# Improving a Minibinder Against a Bacterial IIB Subunit

The target is a bacterial phosphotransferase system IIB subunit of the lactose/cellobiose-specific family, possibly one domain of a longer protein. The binder is a 63-residue minibinder made of three helices.

Target sequence: MKKILVACGTGMATSTMISEKIKGILEEKGIDCVINQCILSEIASNASNVDLIVTSMRVDEEYNAPVLLGTAFLTGINEEEATEKLLEILS

Starting binder sequence: PDEDEEDAILRAIRRRYSPRKLRILKDDLADELDAIEKNDEADEEEKKIFRFFYKVIKKILKS

Modelled complex:
Amino acid sequence: MKKILVACGTGMATSTMISEKIKGILEEKGIDCVINQCILSEIASNASNVDLIVTSMRVDEEYNAPVLLGTAFLTGINEEEATEKLLEILS
Amino acid sequence: PDEDEEDAILRAIRRRYSPRKLRILKDDLADELDAIEKNDEADEEEKKIFRFFYKVIKKILKS
Repeated sequence: MKKILVACGTGMATSTMISEKIKGILEEKGIDCVINQCILSEIASNASNVDLIVTSMRVDEEYNAPVLLGTAFLTGINEEEATEKLLEILS
Repeated sequence: PDEDEEDAILRAIRRRYSPRKLRILKDDLADELDAIEKNDEADEEEKKIFRFFYKVIKKILKS
């Protein structure tokens, strides 16, 4: 069971669409996951015991989990590269 | 991206999201864009991607 935190600036729909895409990718690969959503300012309080943090924009802070830029999952632009990184981190 | 790349991306986004989802995204992206534009540490390339995505969604919904 992989625990993923998706964080966006203010938009709940953007984080939801990123989450739906990630879940679809992981389900296709047979990887069980739980996805939670928050805003960027709440990452530190929500990042306990997560395997990956996916953000809608670059963040400079370090957390107890890898950080992946997730804009490709929203836009579809460069999605193949983002998918490779996603699977590499969670493998 | 040139005009041919922009048209290809527009068609891909139109296929990726239903009009209902695009309308929801448009409203949220207005707020998200405001947040990312105020973030001086955000990568300019990331800002351009969000601006472009918002522009394309508005164009799709106007047509």

Every structure here is predicted, and every verdict on binding comes from scoring the modelled interface, not from an experiment.

The site on the target has two characters. One part is a loop running from Cys8 through Gly9, Thr10 and Gly11 into the helix that begins near Met12, where exposed backbone offers hydrogen-bonding partners. The other is greasier: Ala13 and Met17 on that helix, Met57 on a nearby loop, and Leu74, Thr75 and Ile77 further along. Charged target residues, among them Glu20, Lys21, Arg58 and Asp60, sit around these patches.

In the starting model, the binder's helix 2 lies over the loop and the first target helix. Its Asp28 and Glu32 reach the target backbone with their side chains, while Leu25 packs on Thr14 and Met17. Helix 3 contributes Phe50 and Phe53, which pack on Thr71, Leu74 and Thr75, and helix 1 places Ile9 on Ile77.

Each round makes one or two replacements in the parent sequence, which is the best design so far. A design that scores above the parent sequence takes its place.

## Round 1: I24A

The replacement I24A, in helix 2 of the binder, scores level with the parent sequence, which stays as it is. Ile24 only grazes the target's Ala13, and Ala24 does the same. Elsewhere, the binder's Phe52 now packs on Ile77, while the side chain of Glu32 loses its hydrogen bond to the backbone of Gly11. Trimming a side chain probably costs little where the larger one had little contact to lose.

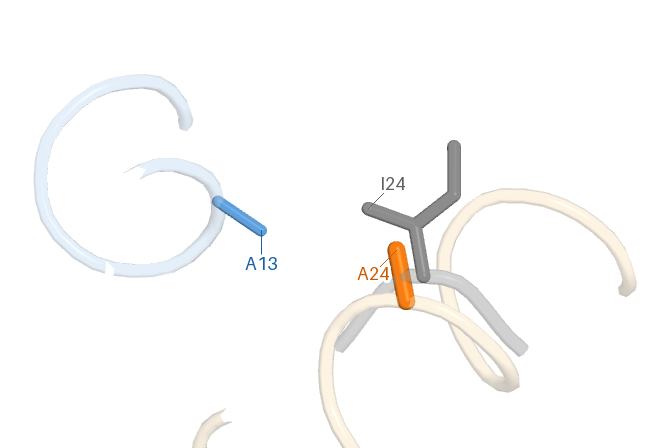
Close-up of I24A beside the target's Ala13, with the old side chain in gray, the new one in orange and the target in blue. Each close-up shows one of several predicted models, with close polar atoms joined by dashes; the description keeps to bonds found in a majority of the models.

## Round 2: K21F

Also in helix 2, K21F scores above the parent sequence and becomes the new parent. The binder's Lys21 packs on Met17 and forms a salt bridge with Glu20. Phe21 gives up that charge pairing and packs on both Ala13 and Met17. Leu25 gains packing on Ala13, Glu32 a hydrogen bond to Thr14, and Phe52 packing on Ile77.

There are losses too: Arg16 no longer bonds to the backbone of Phe73 or pairs with Glu79, and Tyr17 drops its hydrogen bond to the backbone of Leu74. A likely reason for the net gain is that an uncharged aromatic ring suits the nonpolar surface of Ala13 and Met17 better than lysine does.

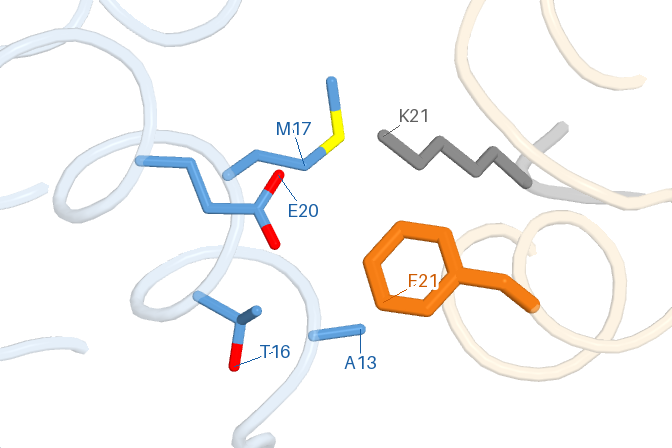
Close-up of K21F with the target's Ala13, Thr16, Met17 and Glu20.

## Round 3: F21Y/E32S

Two helix 2 replacements made together, F21Y/E32S, score far below the parent sequence, which is kept. In the parent, Phe21 packs on Ala13 and Met17. Glu32 packs on Gly9, and its side chain hydrogen-bonds to the backbone of Gly9 and to Thr14. With both changes in place, the prediction no longer settles on a dependable placement, so the new contacts cannot be read. Serine is shorter than glutamate and carries no charge, so it may be unable to replace those bonds, but the pair does not show which change does the damage.

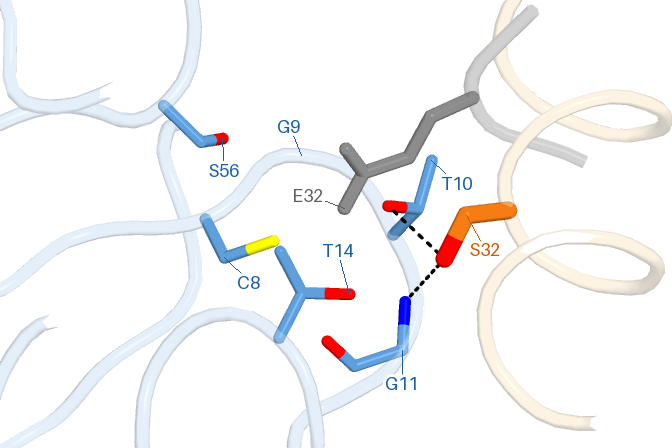
Close-up of E32S with the target's Cys8, Gly9, Thr10, Gly11, Thr14 and Ser56.

## Round 4: D28S/D31G

The pair D28S/D31G, again in helix 2, scores far below the parent sequence, and the parent carries on. Asp28 packs on Gly11, and its side chain hydrogen-bonds to the backbone of Met12 and Ala13. Asp31 merely skims Thr10. The model of the double variant is too uncertain to show what replaces these contacts. Asp28 has much more to lose than Asp31, so D28S is the likelier source of the drop, though this round cannot separate the two.

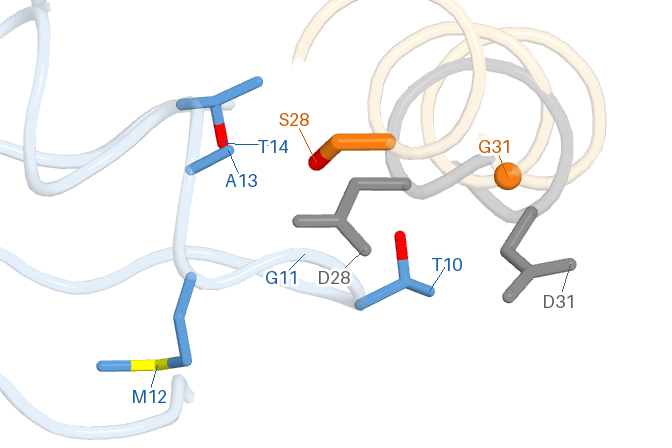
Close-up of D28S and D31G with the target's Thr10, Gly11, Met12, Ala13 and Thr14.

## Round 5: Y17H/E32K

Y17H/E32K scores far below the parent sequence, so nothing is carried forward. Tyr17, in the loop between helices 1 and 2, packs on the target's Met17. Glu32 holds the backbone of Gly9 and the side chain of Thr14. No reliable arrangement emerges for either new residue. Lysine reverses the charge at position 32, which plausibly disrupts the bonds glutamate makes there, but Y17H could share the blame.

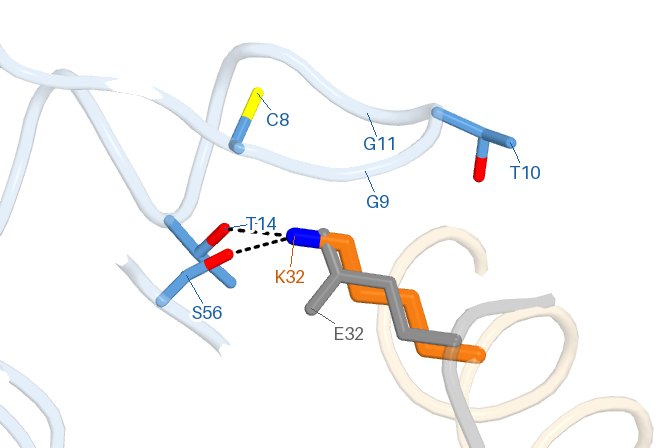
Close-up of E32K with the target's Cys8, Gly9, Thr10, Gly11, Thr14 and Ser56.

## Round 6: I13L/D28S

I13L, in helix 1, joined with D28S, in helix 2, scores below the parent sequence, which remains in place. Ile13 has no steady contact with the target, and Leu13 adds only a light touch on Met17. At position 28 the change is greater: the packing on Gly11 and the side-chain bonds to the backbone of Met12 and Ala13 give way to faint contacts with Gly11, Met12, Ala13 and Thr14. Serine is shorter than aspartate and uncharged, which may explain the lost bonds. The score still belongs to the pair.

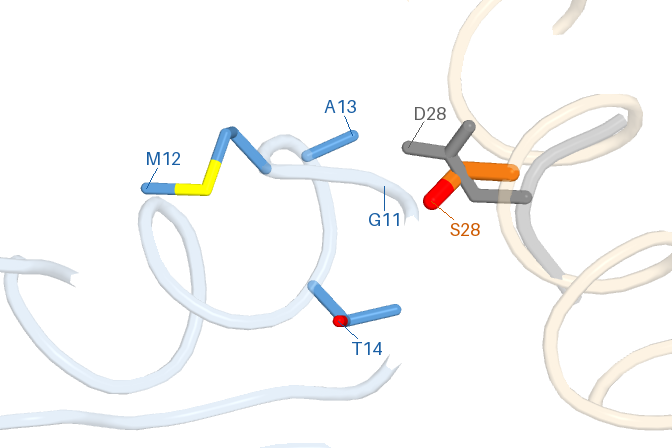
Close-up of D28S with the target's Gly11, Met12, Ala13 and Thr14.

## Round 7: F52A

In helix 3, F52A scores below the parent sequence, and the parent is unchanged. Phe52 packs on the target's Ile77, whereas Ala52 has no steady contact with the target at all. Phe50, close by on the same helix, also loses its packing on Thr71. Alanine is probably too small to cover the nonpolar Ile77.

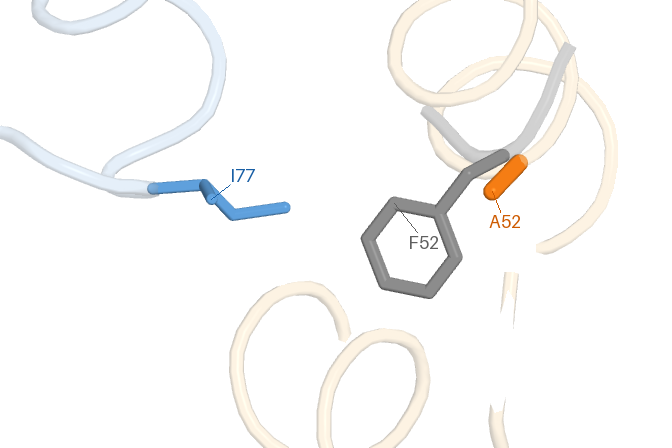
Close-up of F52A with the target's Ile77.

## Round 8: F53W

F53W, one residue further along helix 3, scores far below the parent sequence, which stays. Phe53 packs on Leu74 and Thr75. The tryptophan version has no trustworthy placement, so its contacts remain unknown. Tryptophan is aromatic like phenylalanine but larger, and the extra bulk may not be accommodated here.

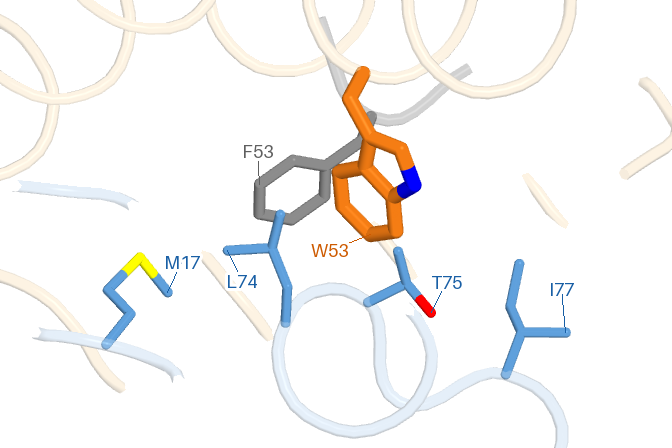
Close-up of F53W with the target's Met17, Leu74, Thr75 and Ile77.

## Round 9: F53V

F53V scores below the parent sequence, so Phe53 is retained. Val53 still reaches Leu74 and Thr75, but only lightly, where phenylalanine packs against both. Ile49 picks up packing on Thr71, which does not make up the difference. The smaller side chain probably leaves too little nonpolar surface in contact.

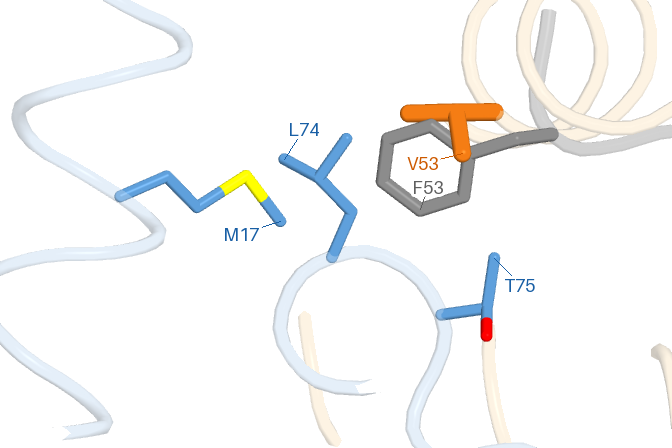
Close-up of F53V with the target's Met17, Leu74 and Thr75.

## Round 10: A35I/E46D

A35I, in helix 2, combined with E46D, in helix 3, scores above the parent sequence and becomes the new parent. Ala35 has no steady contact with the target, while Ile35 packs on Met57. The side chain of Glu46 hydrogen-bonds to the backbone of Arg58; Asp46 instead packs on Arg58 and forms a salt bridge with it. Glu32 also gains packing on Met57. Both new contacts pair like with like or opposite with opposite, nonpolar on nonpolar and acid with base, which may account for the gain. How much each replacement contributes is not known.

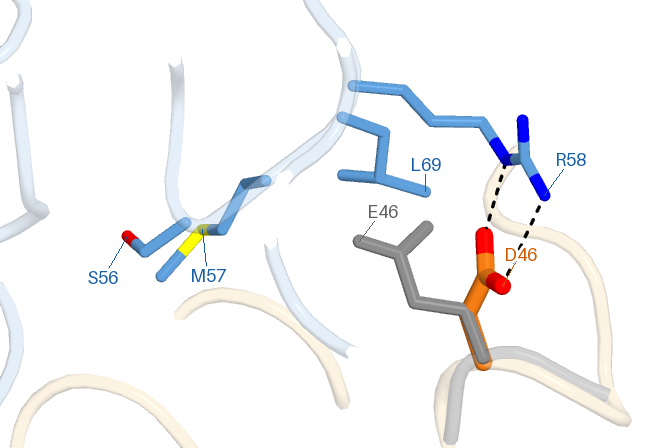
Close-up of E46D with the target's Ser56, Met57, Arg58 and Leu69.

## Round 11: D28S

D28S, now made alone, scores far below the parent sequence, and Asp28 is kept. As before, Asp28 packs on Gly11 and its side chain bonds to the backbone of Met12 and Ala13. The serine variant gives no clear model of what follows. With no partner replacement, the drop belongs to this change, and the likely reason is that serine cannot stand in for aspartate's longer, charged side chain.

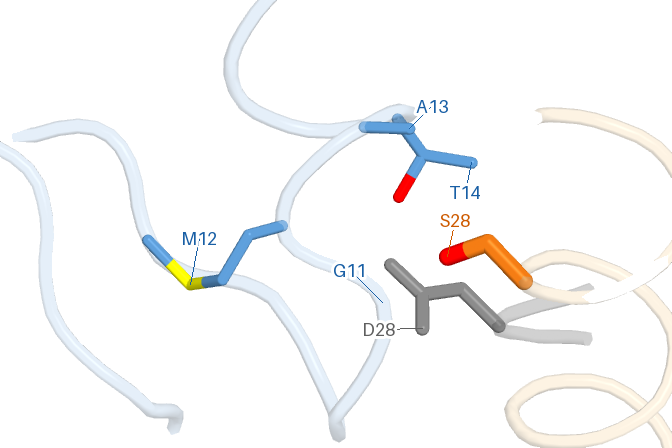
Close-up of D28S with the target's Gly11, Met12, Ala13 and Thr14.

## Round 12: Y17I/F21E

Y17I/F21E scores far below the parent sequence, which continues unchanged. Tyr17 packs on the target's Met17, and Phe21 packs on Ala13, Thr16 and Met17. The new side chains cannot be placed with any assurance. A charged glutamate is a poor match for the nonpolar Ala13 and Met17, which may be part of the problem, but the effect of Y17I is not separated from it.

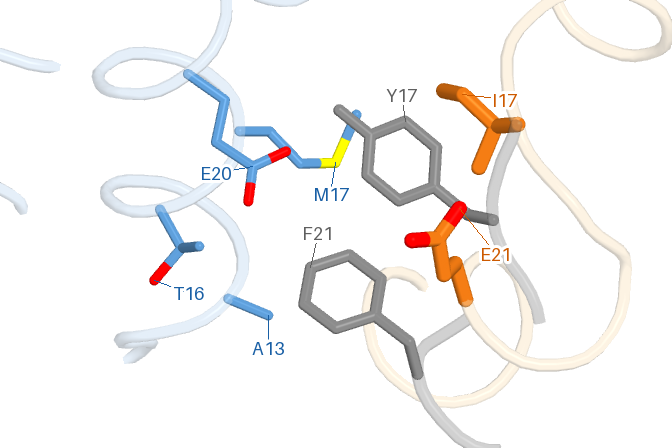
Close-up of F21E and Y17I with the target's Ala13, Thr16, Met17 and Glu20.

## Round 13: E32A/F52L

E32A/F52L scores far below the parent sequence, so both original residues remain. Glu32 packs on Gly9, Thr14 and Met57, and its side chain hydrogen-bonds to the backbone of Gly9 and to Thr14. Phe52 packs on Ile77. The prediction is too unsure to show the new contacts. Alanine cannot form glutamate's side-chain hydrogen bonds, a plausible cause, though F52L may add to the loss.

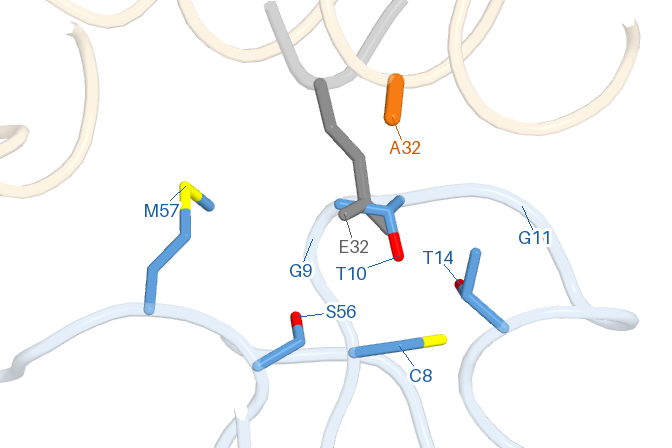
Close-up of E32A with the target's Cys8, Gly9, Thr10, Gly11, Thr14, Ser56 and Met57.

## Round 14: Y17F/F21Y

Y17F/F21Y scores far below the parent sequence, and the parent holds. Phe17 still packs on the target's Met17, as Tyr17 does. Tyr21 gains a side-chain hydrogen bond to the backbone of Ala13 but loses the packing of Phe21 on Ala13, Thr16 and Met17. Asp43 gains a salt bridge with Arg58, and Pro1 comes away from Ile77. Perhaps the polar hydroxyl of tyrosine is a poor trade for nonpolar packing at position 21, yet these shifts look modest beside so large a drop.

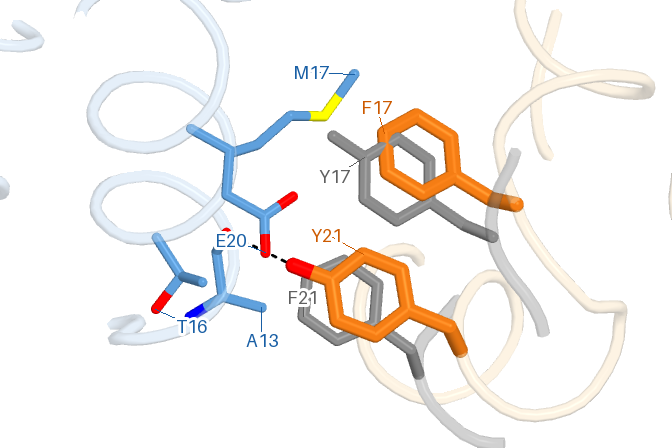
Close-up of F21Y and Y17F with the target's Ala13, Thr16, Met17 and Glu20.

## Round 15: A12S/D31G

A12S, in helix 1, with D31G, in helix 2, scores above the parent sequence and becomes the new parent. Position 12 has no steady target contact before or after. Asp31 packs on Thr10, while Gly31 scarcely meets it, yet the backbone of Asp28 gains a hydrogen bond to Thr10. Glycine removes the bulk and charge of aspartate, which may make room for that bond. The contacts point toward position 31, but the two replacements are not tested apart.

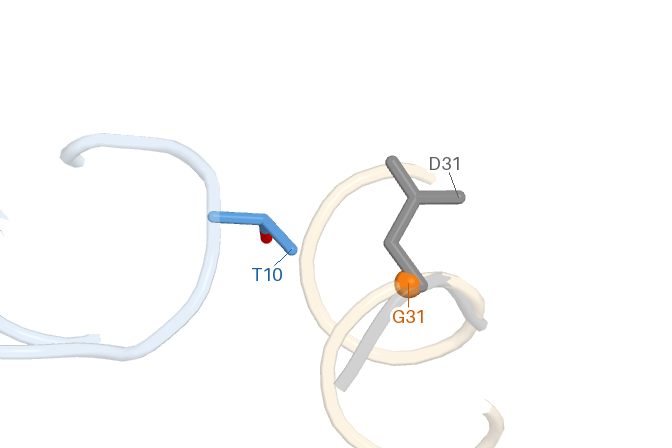
Close-up of D31G with the target's Thr10.

## Round 16: E5K/G31S

E5K, in helix 1, with G31S, in helix 2, scores far below the parent sequence, which is retained. Glu5 has only slight contact with Ile77, and Lys5 has none that lasts. Ser31 touches Thr10 as weakly as Gly31 does. The losses lie elsewhere: the bond from the backbone of Asp28 to Thr10, the hydrogen bond from Glu32 to Ser56, and the packing of Ile35 on Gly9. Even a small side chain at position 31 may disturb this closely packed stretch, though E5K is not ruled out as a cause.

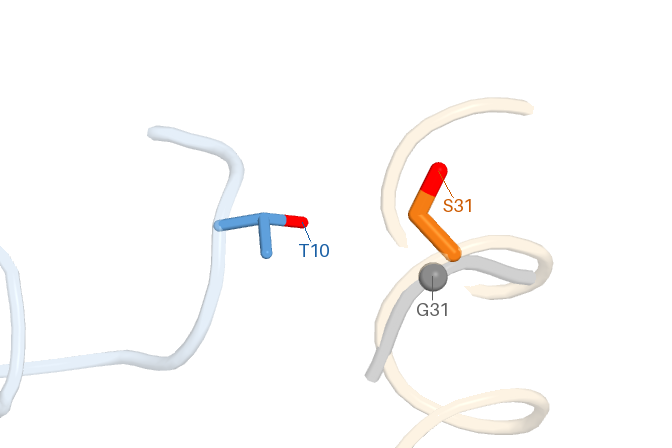
Close-up of G31S with the target's Thr10.

## Round 17: I49Y

I49Y, in helix 3, scores far below the parent sequence, so Ile49 stays. Ile49 makes light contact with Thr71 and Thr75, and Tyr49 packs on Ile77 instead. Judged by contacts alone this looks like a fair exchange, so they do not explain the large drop.

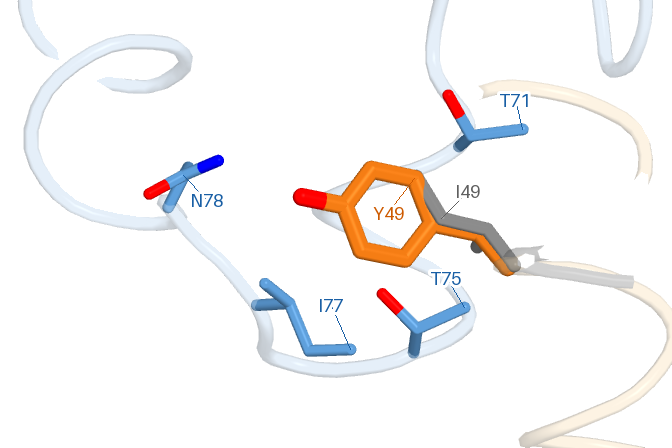
Close-up of I49Y with the target's Thr71, Thr75, Ile77 and Asn78.

## Round 18: E45D

E45D, in helix 3, scores level with the parent sequence, and the parent is not replaced. Neither Glu45 nor Asp45 has a steady contact with the target. Tyr17 gains a hydrogen bond to Glu20 and Phe50 gains packing on Thr71, without a matching rise in score. The replacement keeps the negative charge and faces no target residue, so a neutral result is unsurprising.

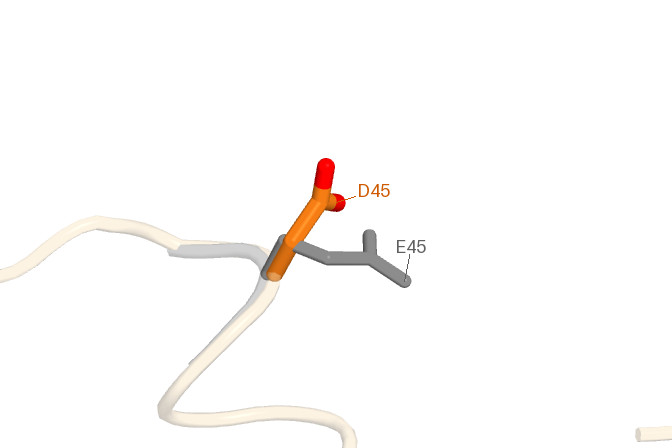
Close-up of E45D, where no target residue lies close enough to be drawn.

## Round 19: L25F/G31E

L25F/G31E, both in helix 2, scores far below the parent sequence, which stands. Leu25 packs on Ala13, Thr14 and Met17, and Gly31 just reaches Thr10. Neither new side chain has a position that can be relied on. Both are larger than the residues they replace, and that added bulk may be hard to fit, but the pair leaves their separate effects open.

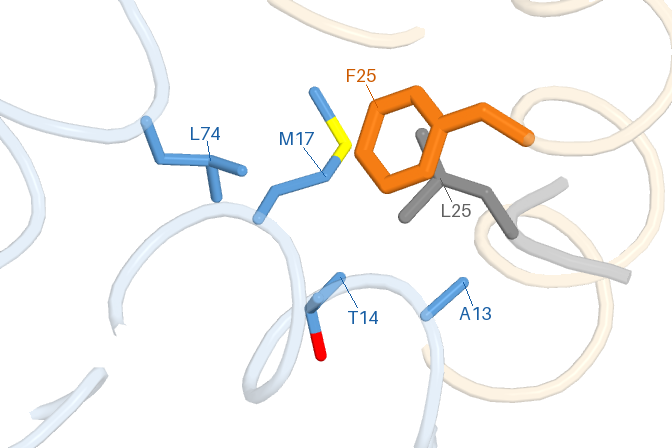
Close-up of L25F with the target's Ala13, Thr14, Met17 and Leu74.

## The best design

The best design is the parent sequence from round 15. It carries K21F, A35I, E46D, A12S and D31G, and it scores far above the starting design.

Final binder sequence: PDEDEEDAILRSIRRRYSPRFLRILKDDLAGELDIIEKNDEADEEDKKIFRFFYKVIKKILKS

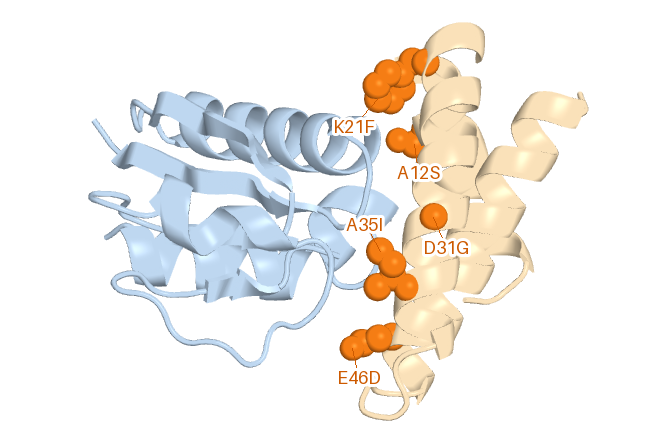
The whole final complex, with the target in pale blue, the binder in pale orange and the side chains that differ from the start as orange spheres.

## What this target wants from a binder

The predictions favor a helix 2 that combines acids with nonpolar side chains. Over the target's loop, position 28 calls for aspartate, whose side chain bonds to the backbone of Met12 and Ala13; serine scores lower there alone as well as in company. Position 32 appears to need glutamate, which serves Gly9, Thr14 and Ser56. Serine, lysine and alanine all accompany large drops, though always beside a second change.

Against Ala13 and Met17, phenylalanine at position 21 is predicted to beat lysine. Tyrosine and glutamate fare badly there, but only in pairs. Leu25 and Tyr17 pack on the same area, and the replacements tried for them are likewise never isolated.

On helix 3, the models favor phenylalanine at position 52, over Ile77, and at position 53, over Leu74 and Thr75. At 53, both a smaller and a larger side chain score lower. Isoleucine at position 49 is also best left alone, for reasons the contacts do not reveal.

Isoleucine at 35, against Met57, and aspartate at 46, paired with Arg58, arrive together in a better design, so the credit is shared. The same caution applies to glycine at 31, which comes with A12S; serine and glutamate at 31 both appear in pairs that score far lower.

What to avoid, then, is shortening or neutralizing the acids that hold the loop, putting polar or charged groups over Ala13 and Met17, and changing the size of Phe53. Positions with little target contact, such as 24 and 45, tolerate the modest replacements tried.